# Redesigning an antibody Fv against a STAS/SEC14 domain-containing protein

The target is a STAS/SEC14 domain-containing protein from a Marinilabiliales bacterium.

Target sequence: MIEKRKDEFGEYLFVKSNSMVNIEDMIAGIQYLENDNSLPRKLRIIEDARSAEVNFSPIDTSELSEHMHKVALKYDYIKHAVIHSNPRNTAMAMLVQKNKKDQNYFLEVFSTFEGAIHWLKNS

Starting Fv, numbered sequentially along each chain: VH: QVQLQQPGTELVNPGASLKMSCKTSGYDSTSYSIHWVKQTPGQGLEWIGAIDPKNGATSYSQKFKGKATLTTDTSSSTAYMQLSSLTSEDSAVYYCARRSEGTLDYWGQGTSVTVSS VL: QIVLTQSPSSLAVSVGEKVTLSCKSSQSLSTSNYGINLLAWYQQKSGRSPKLLLHWASTRASGVPDRFTGSGSGTDFTLTISSVKAEDLAVYYCQQYYGYPYTFGGGTKLEIK

Predicted complex (target, then binder):
Amino acid sequence: MIEKRKDEFGEYLFVKSNSMVNIEDMIAGIQYLENDNSLPRKLRIIEDARSAEVNFSPIDTSELSEHMHKVALKYDYIKHAVIHSNPRNTAMAMLVQKNKKDQNYFLEVFSTFEGAIHWLKNS
Amino acid sequence: QVQLQQPGTELVNPGASLKMSCKTSGYDSTSYSIHWVKQTPGQGLEWIGAIDPKNGATSYSQKFKGKATLTTDTSSSTAYMQLSSLTSEDSAVYYCARRSEGTLDYWGQGTSVTVSS
Amino acid sequence: QIVLTQSPSSLAVSVGEKVTLSCKSSQSLSTSNYGINLLAWYQQKSGRSPKLLLHWASTRASGVPDRFTGSGSGTDFTLTISSVKAEDLAVYYCQQYYGYPYTFGGGTKLEIK
């Protein structure tokens, strides 16, 4: 589920991920960012993935990173905070973070909503 | 022009190890994972595992953990699968295939492995 | 792991006949967030490697003739050949890529009378 929201800094995206999250769902979400021309060029995303189970492998992280790189070319920057609640999902998100090569897609992993909001607002 | 080249036939003794190659050409080998599939008449097609050439990450089917080891050499655009402790049950055709956009869109011609008794 | 059951295991038809092949999954292959069906169909002719026919259950790969169509969602999928040609003699496999390990159906052998 993707929802457009506003705060004192403008429009941002709230994403809630539930159930099994495959690499194809993640790529489809990135393609939404590529195809929606109404989003701010300084894009902020908060993703609540605490109710999700990651269903992809370390072998998929390079493909995901290539899609992230392509979409980042459309924006001045993307700040993407992901909230995970278990160690396995956290480790997978960190592998994606480690494998990305772009300069303007900022992916950060958090265990709490408060930490994610603080990061999203302060940078 | 995407091509995956495999040796055609390997004859090996029981108990030995075999390392087979999958040489890729016609595309950027670091952008796509290489998947390995075993084919036997009785068991059909079985996914063995895969490797990401960019970072060396691997994933294996539980059945093939300890049997198969996947590696790559990015300088030669070649993926490898080593099968250990060969038995007659390892006699099969082994394919490598490129994963693109979720599917295995290009396959090697297969390596026919015969484990003699 | 996800089990794919193909039916029939074999069939023989005349050139020009319509053929319908079934693939049933032990669990849904539709992704949770966007409903993408993660099923592929492959054709394998004798002595050759598998060839991708369809992905996302119904999308033809490049160069695949229009007589090959895919349908279905969730757990039930169908490959249809609208007018069989002699060159369609092959084994047809479905494959799921919803989750690791990837698995294949047992195949359907299509013979030409």

Every structure and binding outcome here comes from computation rather than experiment.

## Design 1: light-chain I36→L + Y98→F

Light-chain I36, in CDR-L1, rests against target E24. Y98, in CDR-L3, lies against target N22 and uses its backbone to hydrogen-bond with N22 and N55.

The variant is predicted to be affinity-preserving, and the starting Fv remains the baseline. L36 covers E24 as isoleucine does, while F98 keeps the backbone bond to N22 but loses the other contacts. Neither the branching at 36 nor the hydroxyl at 98 seems critical.

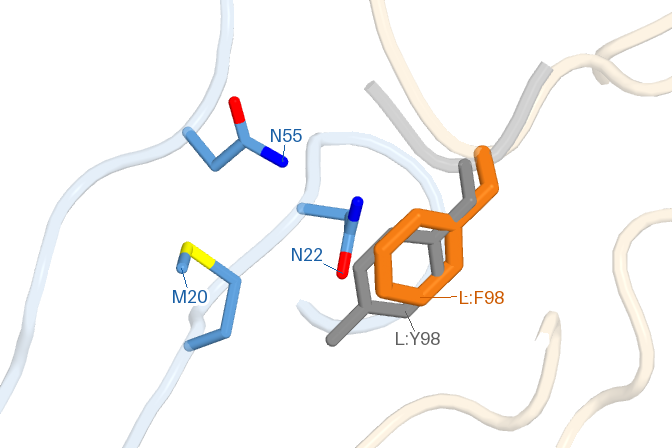
Light-chain Y98→F beside target M20, N22 and N55, with the old side chain gray, the new one orange and the target's residues blue. Only one of the repeated predictions is pictured each time, with dashes for its possible hydrogen bonds; the text counts only contacts that most of the models share.

## Design 2: heavy-chain E101→V + light-chain Y97→N

Heavy-chain E101, in CDR-H3, only grazes target E63. Light-chain Y97, in CDR-L3, leans on target E24.

Predicted recognition of the target is better, and both swaps enter the baseline. V101 makes a backbone hydrogen bond to E63, and N97 hydrogen-bonds to E24. Heavy-chain S31 also engages target E66, and heavy-chain D52 gains a bond to the backbone of target S62. Removing a carboxylate near E63 may relieve repulsion, while an amide suits E24, but we cannot separate the two contributions.

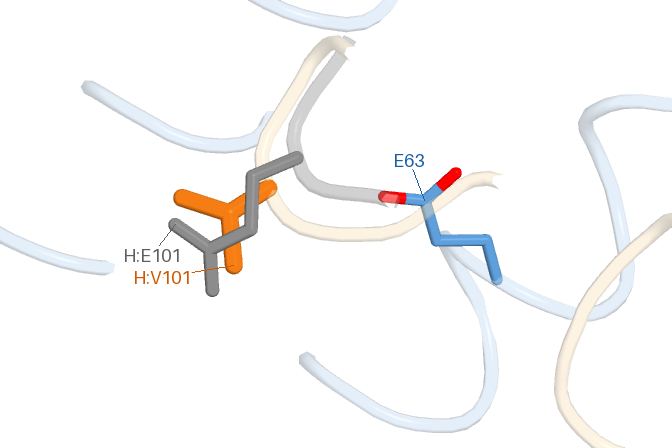
Heavy-chain E101→V beside target E63.

## Design 3: heavy-chain A50→V + light-chain N97→Y

Heavy-chain A50, in CDR-H2, makes marginal contact with target I59. The light-chain swap restores the original tyrosine where N97 bonds to target E24.

Compared with the baseline, this pair is predicted to reduce affinity sharply, and we keep neither swap. V50 does reach I59, but Y97 offers E24 only packing. Despite new contacts with target K70 and Q31, CDR-H2 loosens: heavy-chain D52 loses the target S62 backbone, N55 loses target T61, and S59 loses I59. Extra bulk at 50 may displace the loop, though the reversal at 97 could also contribute.

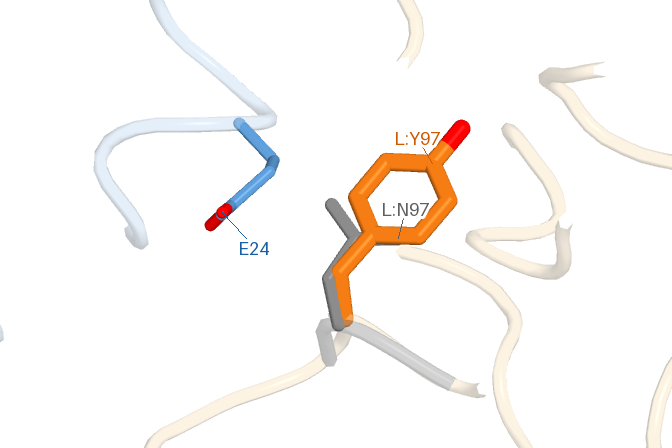
Light-chain N97→Y beside target E24, with the old binder laid onto the new pose.

## Design 4: heavy-chain S31→D + light-chain Y34→N

Heavy-chain S31, in CDR-H1, touches and hydrogen-bonds to target E66. Light-chain Y34, in CDR-L1, lies across target D25 and A28, with a backbone bond to D25.

The variant is modelled as affinity-lowering, so the baseline stands. D31 finds a salt bridge with target K101 but puts a negative charge beside E66. N34 adds a hydrogen bond to D25 yet gives up the ring's packing, and neighbouring light-chain N33 loses its bonds to D25. Charge repulsion and lost surface coverage are both plausible costs.

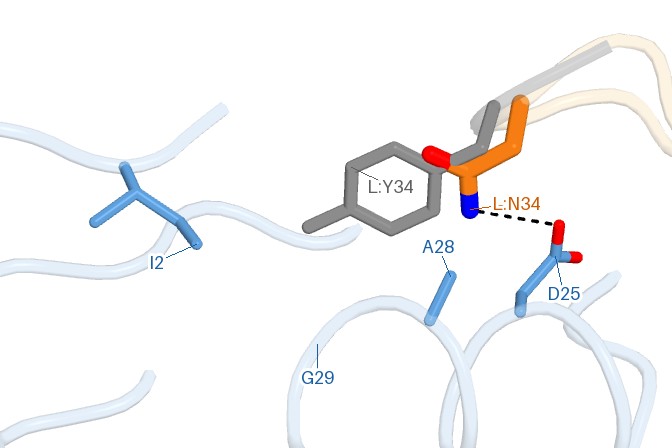
Light-chain Y34→N beside target I2, D25, A28 and G29.

## Design 5: light-chain L38→H + Y100→N

Light-chain L38, in CDR-L1, sits against target N22 and E24. Y100, in CDR-L3, covers target S57, I59 and D60 and hydrogen-bonds to D60.

Computed recognition is poorer, and both swaps are dropped. H38 stays against E24 and bonds to target D25, but N100 has no lasting contact with the target. Some packing appears elsewhere, while heavy-chain R99 loses its salt bridge to target E63. I suspect asparagine is too short to replace the tyrosine, although H38 may share responsibility.

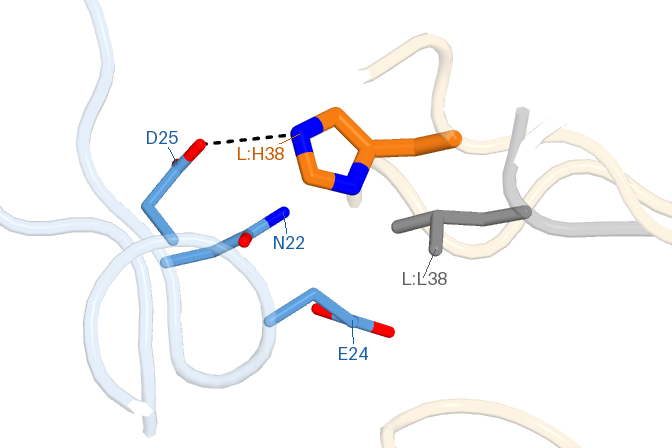
Light-chain L38→H beside target N22, E24 and D25.

## Design 6: heavy-chain D52→H + N55→I

Both positions are in CDR-H2. Heavy-chain D52 touches target I59 and hydrogen-bonds to the side chain and backbone of target S62. N55 bonds to target T61 and the backbone of P58.

These swaps are predicted to reduce affinity greatly and are not retained. The complex has no reliable modelled arrangement, so we cannot read new contacts. Histidine is bulkier than aspartate and isoleucine has no side-chain hydrogen-bonding groups, so the pair probably dismantles a close polar fit at the start of this target helix.

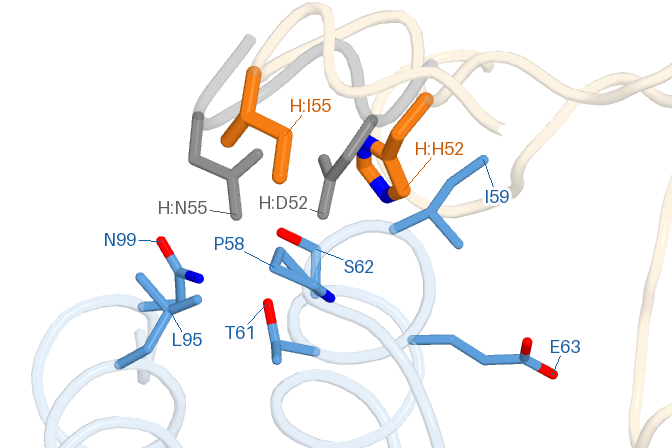
Heavy-chain D52→H + N55→I with target P58, I59, T61, S62, E63, L95 and N99.

## Design 7: heavy-chain T30→L + R99→D

Heavy-chain T30, in CDR-H1, just brushes target S62. R99, in CDR-H3, forms salt bridges with target E24 and E63, linking two helices.

The variant is predicted to be strongly affinity-lowering, and the baseline is unchanged. Again the docking is too uncertain to assign contacts. The likelier cause is the charge reversal, which would put a carboxylate between two glutamates, but T30→L is not tested alone.

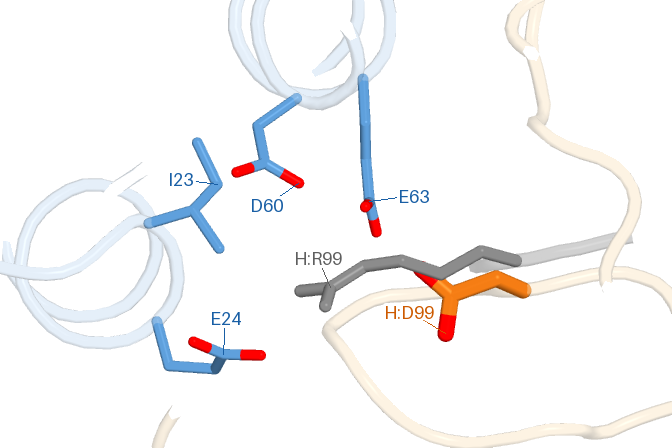
Heavy-chain R99→D with target I23, E24, D60 and E63.

## Design 8: heavy-chain S100→Y + light-chain I36→K

Heavy-chain S100, in CDR-H3, scarcely reaches target E63. Light-chain I36 still rests on target E24.

Modelled recognition improves, and this becomes the baseline. Y100 lies against target H67, while K36 contacts target A28. The heavy-chain G102 backbone now bonds to E24 and light-chain W56 meets target Q31, although light-chain T31 and N33 lose contacts with target N22 and D25, respectively. Broader coverage of the two helices may explain the gain. Lysine could also suit the acidic surroundings, though it forms no salt bridge.

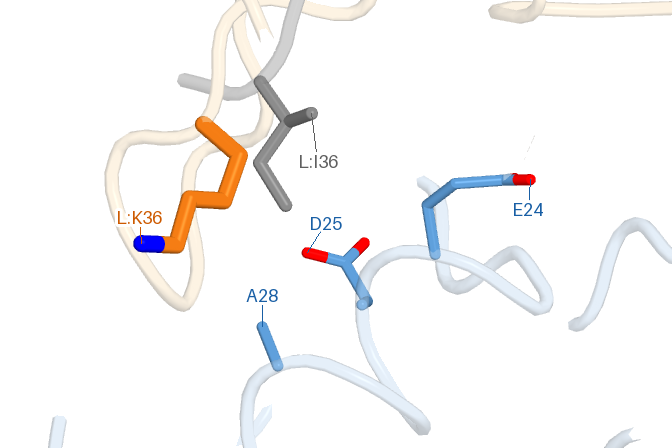
Light-chain I36→K beside target E24, D25 and A28.

## Design 9: heavy-chain S31→K + light-chain Y98→W

Heavy-chain S31 hydrogen-bonds to target E66. In the current baseline, light-chain Y98 only skims target M20 and N22.

The pair is expected to preserve affinity, leaving the baseline in place. K31 forms a salt bridge with E66 and a backbone-to-backbone bond with target E63. W98 settles against M20 and bonds to N22 through its backbone. These contacts look favorable, and they do not explain why there is no net gain.

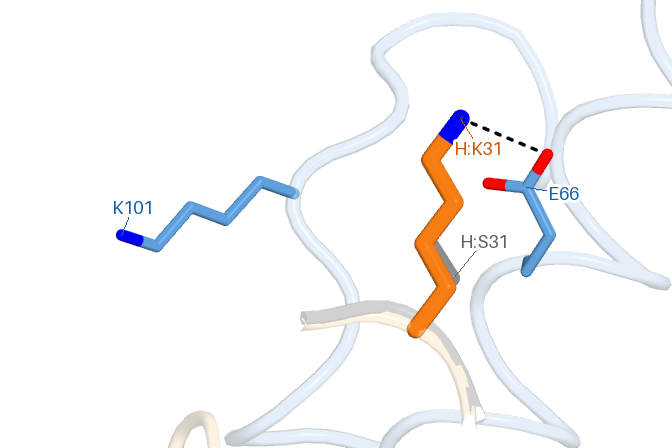
Heavy-chain S31→K beside target E66 and K101.

## Design 10: heavy-chain S31→K + light-chain Y98→F

The same serine at target E66 is replaced by lysine, this time with phenylalanine for the light-chain tyrosine near target M20 and N22.

This variant too is computed to be affinity-preserving and is not adopted. K31 repeats its contacts, and F98 behaves like tryptophan. Light-chain position 98 appears tolerant of different aromatic rings, perhaps because its hydrogen bond comes from the backbone.

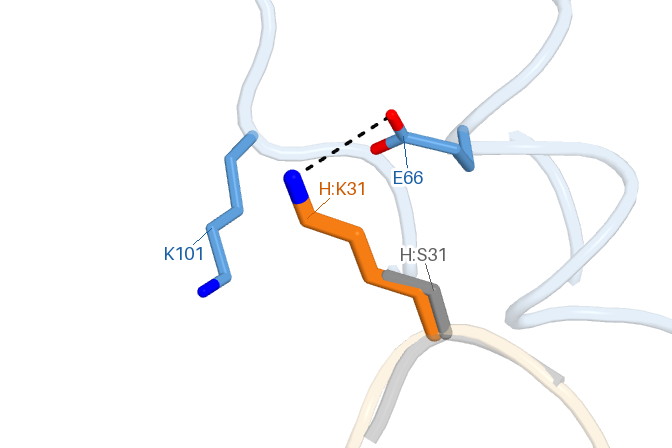
Heavy-chain S31→K near target E66 and K101.

## Design 11: heavy-chain A50→T + S59→V

In the baseline, these small heavy-chain residues of CDR-H2 both sit at the edge of contact with target I59.

Predicted recognition is much poorer, and we discard both swaps. T50 and V59 each press against I59, but heavy-chain D52 loses the target S62 backbone, Y32 loses target E63, and Y100 loses target H67. Branched side chains here may hold the helix away from its other partners.

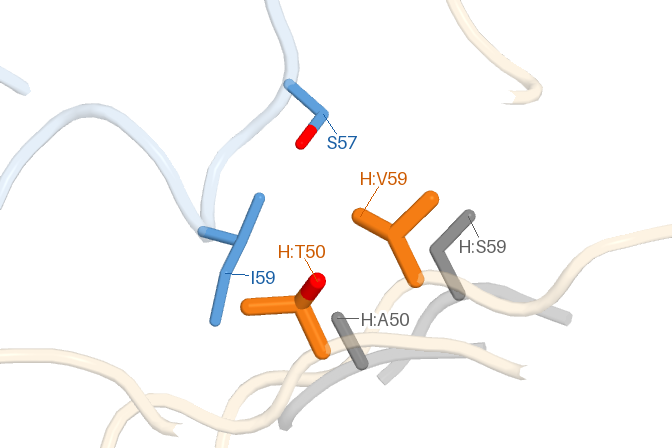
Heavy-chain A50→T + S59→V beside target S57 and I59.

## Design 12: heavy-chain S31→A + V101→E

Heavy-chain S31 bonds to target E66. V101 now touches target I27, as well as bonding to E63 through its backbone.

Relative to the baseline, affinity is predicted to fall, so neither swap stays. A31 gains a backbone bond with E63 but cannot hydrogen-bond to E66 through its side chain. E101 keeps valine's contacts and adds target H67 and Q31, while heavy-chain D28 ends up near E66. More contacts need not help if they bring negative charge to an acidic surface. That reading agrees with design 2, though neither design isolates position 101.

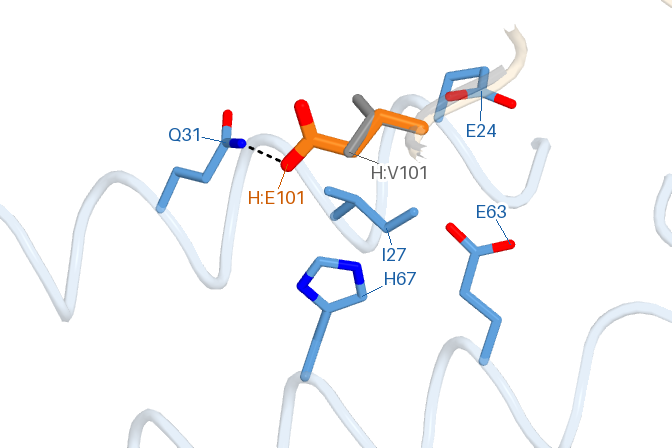
Heavy-chain V101→E with target E24, I27, Q31, E63 and H67.

## Design 13: heavy-chain A50→L + light-chain N97→H

Heavy-chain A50 lies just within reach of target I59, and light-chain N97 hydrogen-bonds to target E24.

The variant is modelled as strongly affinity-lowering and is set aside. L50 contacts I59, while H97 hardly meets E24. Heavy-chain D52 loses the target S62 backbone, and N55 loses target P58 and T61. Valine, threonine and leucine at 50 all accompany loss of that same D52 bond, which suggests crowding, although each comes with a second swap.

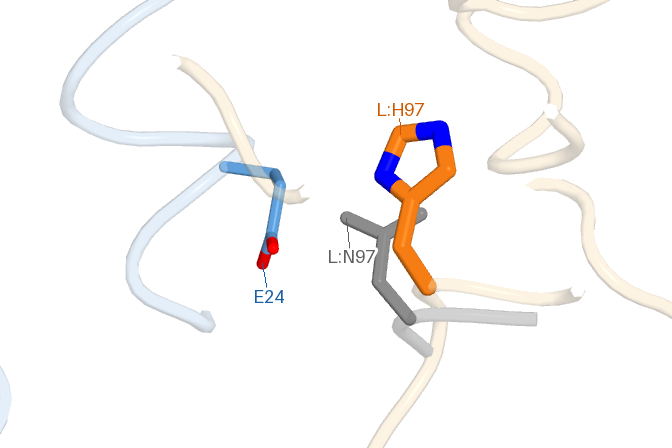
Light-chain N97→H beside target E24.

## Design 14: heavy-chain S31→K + T103→S

Heavy-chain S31 touches and bonds to target E66, whereas T103, in CDR-H3, has no persistent target contact.

Predicted recognition is better, and both swaps are kept. K31 again makes its salt bridge to E66 and backbone bond to target E63, while S103 stays off the target. Since K31 brings no net gain in designs 9 and 10, the contacts alone do not explain this result. S103 may ease the CDR-H3 conformation, or the earlier swaps at light-chain 98 may offset a benefit from lysine.

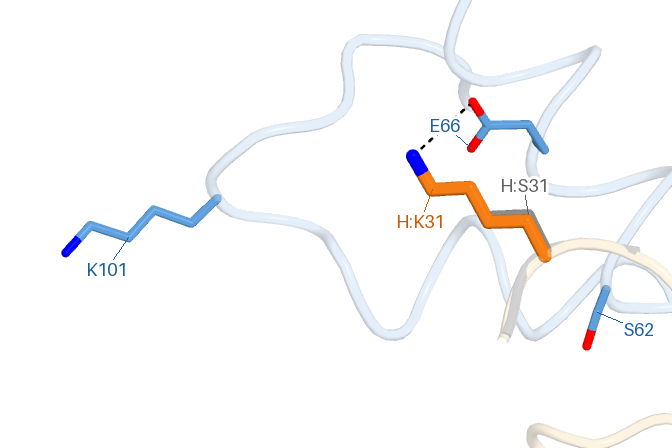
Heavy-chain S31→K beside target S62, E66 and K101.

## The final design

Design 14 is the best overall, with a confidently modelled interface and much better predicted binding than the starting Fv. It carries heavy-chain S31→K + S100→Y + E101→V + T103→S and light-chain I36→K + Y97→N.

Final sequence: VH: QVQLQQPGTELVNPGASLKMSCKTSGYDSTKYSIHWVKQTPGQGLEWIGAIDPKNGATSYSQKFKGKATLTTDTSSSTAYMQLSSLTSEDSAVYYCARRYVGSLDYWGQGTSVTVSS VL: QIVLTQSPSSLAVSVGEKVTLSCKSSQSLSTSNYGKNLLAWYQQKSGRSPKLLLHWASTRASGVPDRFTGSGSGTDFTLTISSVKAEDLAVYYCQQNYGYPYTFGGGTKLEIK

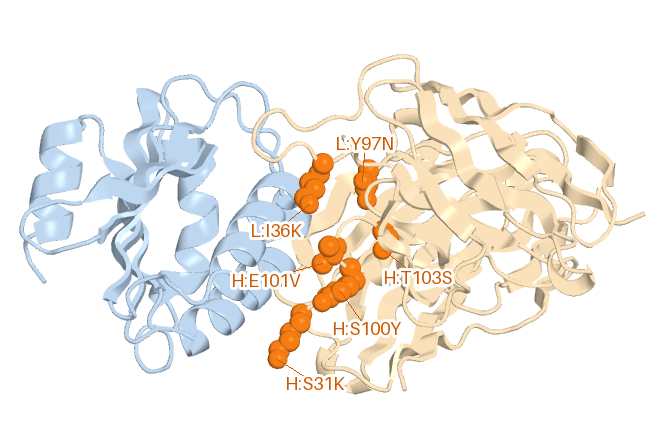
The whole final complex, with the target pale blue, the binder pale orange and the side chains that differ from the start as orange spheres.

## What this target wants from a binder

The predictions favor positive or neutral side chains facing the target's two acidic helices. Heavy-chain R99 bridges target E24 and E63, K31 pairs with target E66, and uncharged V101 covers target I27. Small, polar light-chain N97 is preferred to tyrosine or histidine in the combinations tried, although its bond to E24 is not evident in the final model.

Around target P58 to S62, they favor compact hydrogen-bonding residues, heavy-chain D52 and N55, with small A50 and S59 leaving room for target I59. Aromatic rings suit the surrounding surfaces: heavy-chain Y100 against target H67, and, on the light chain, Y34 over target D25 to G29, W56 against I27, A28 and Q31, and Y100 across S57, I59 and D60. Light-chain 98 accepts any of the aromatics tried.

Because the swaps come in pairs, these preferences are inferences. The predictions argue against acidic residues at heavy-chain 31, 99 or 101, added bulk at heavy-chain 50, disrupting the D52 and N55 pair, and shrinking light-chain Y34 or Y100 to asparagine.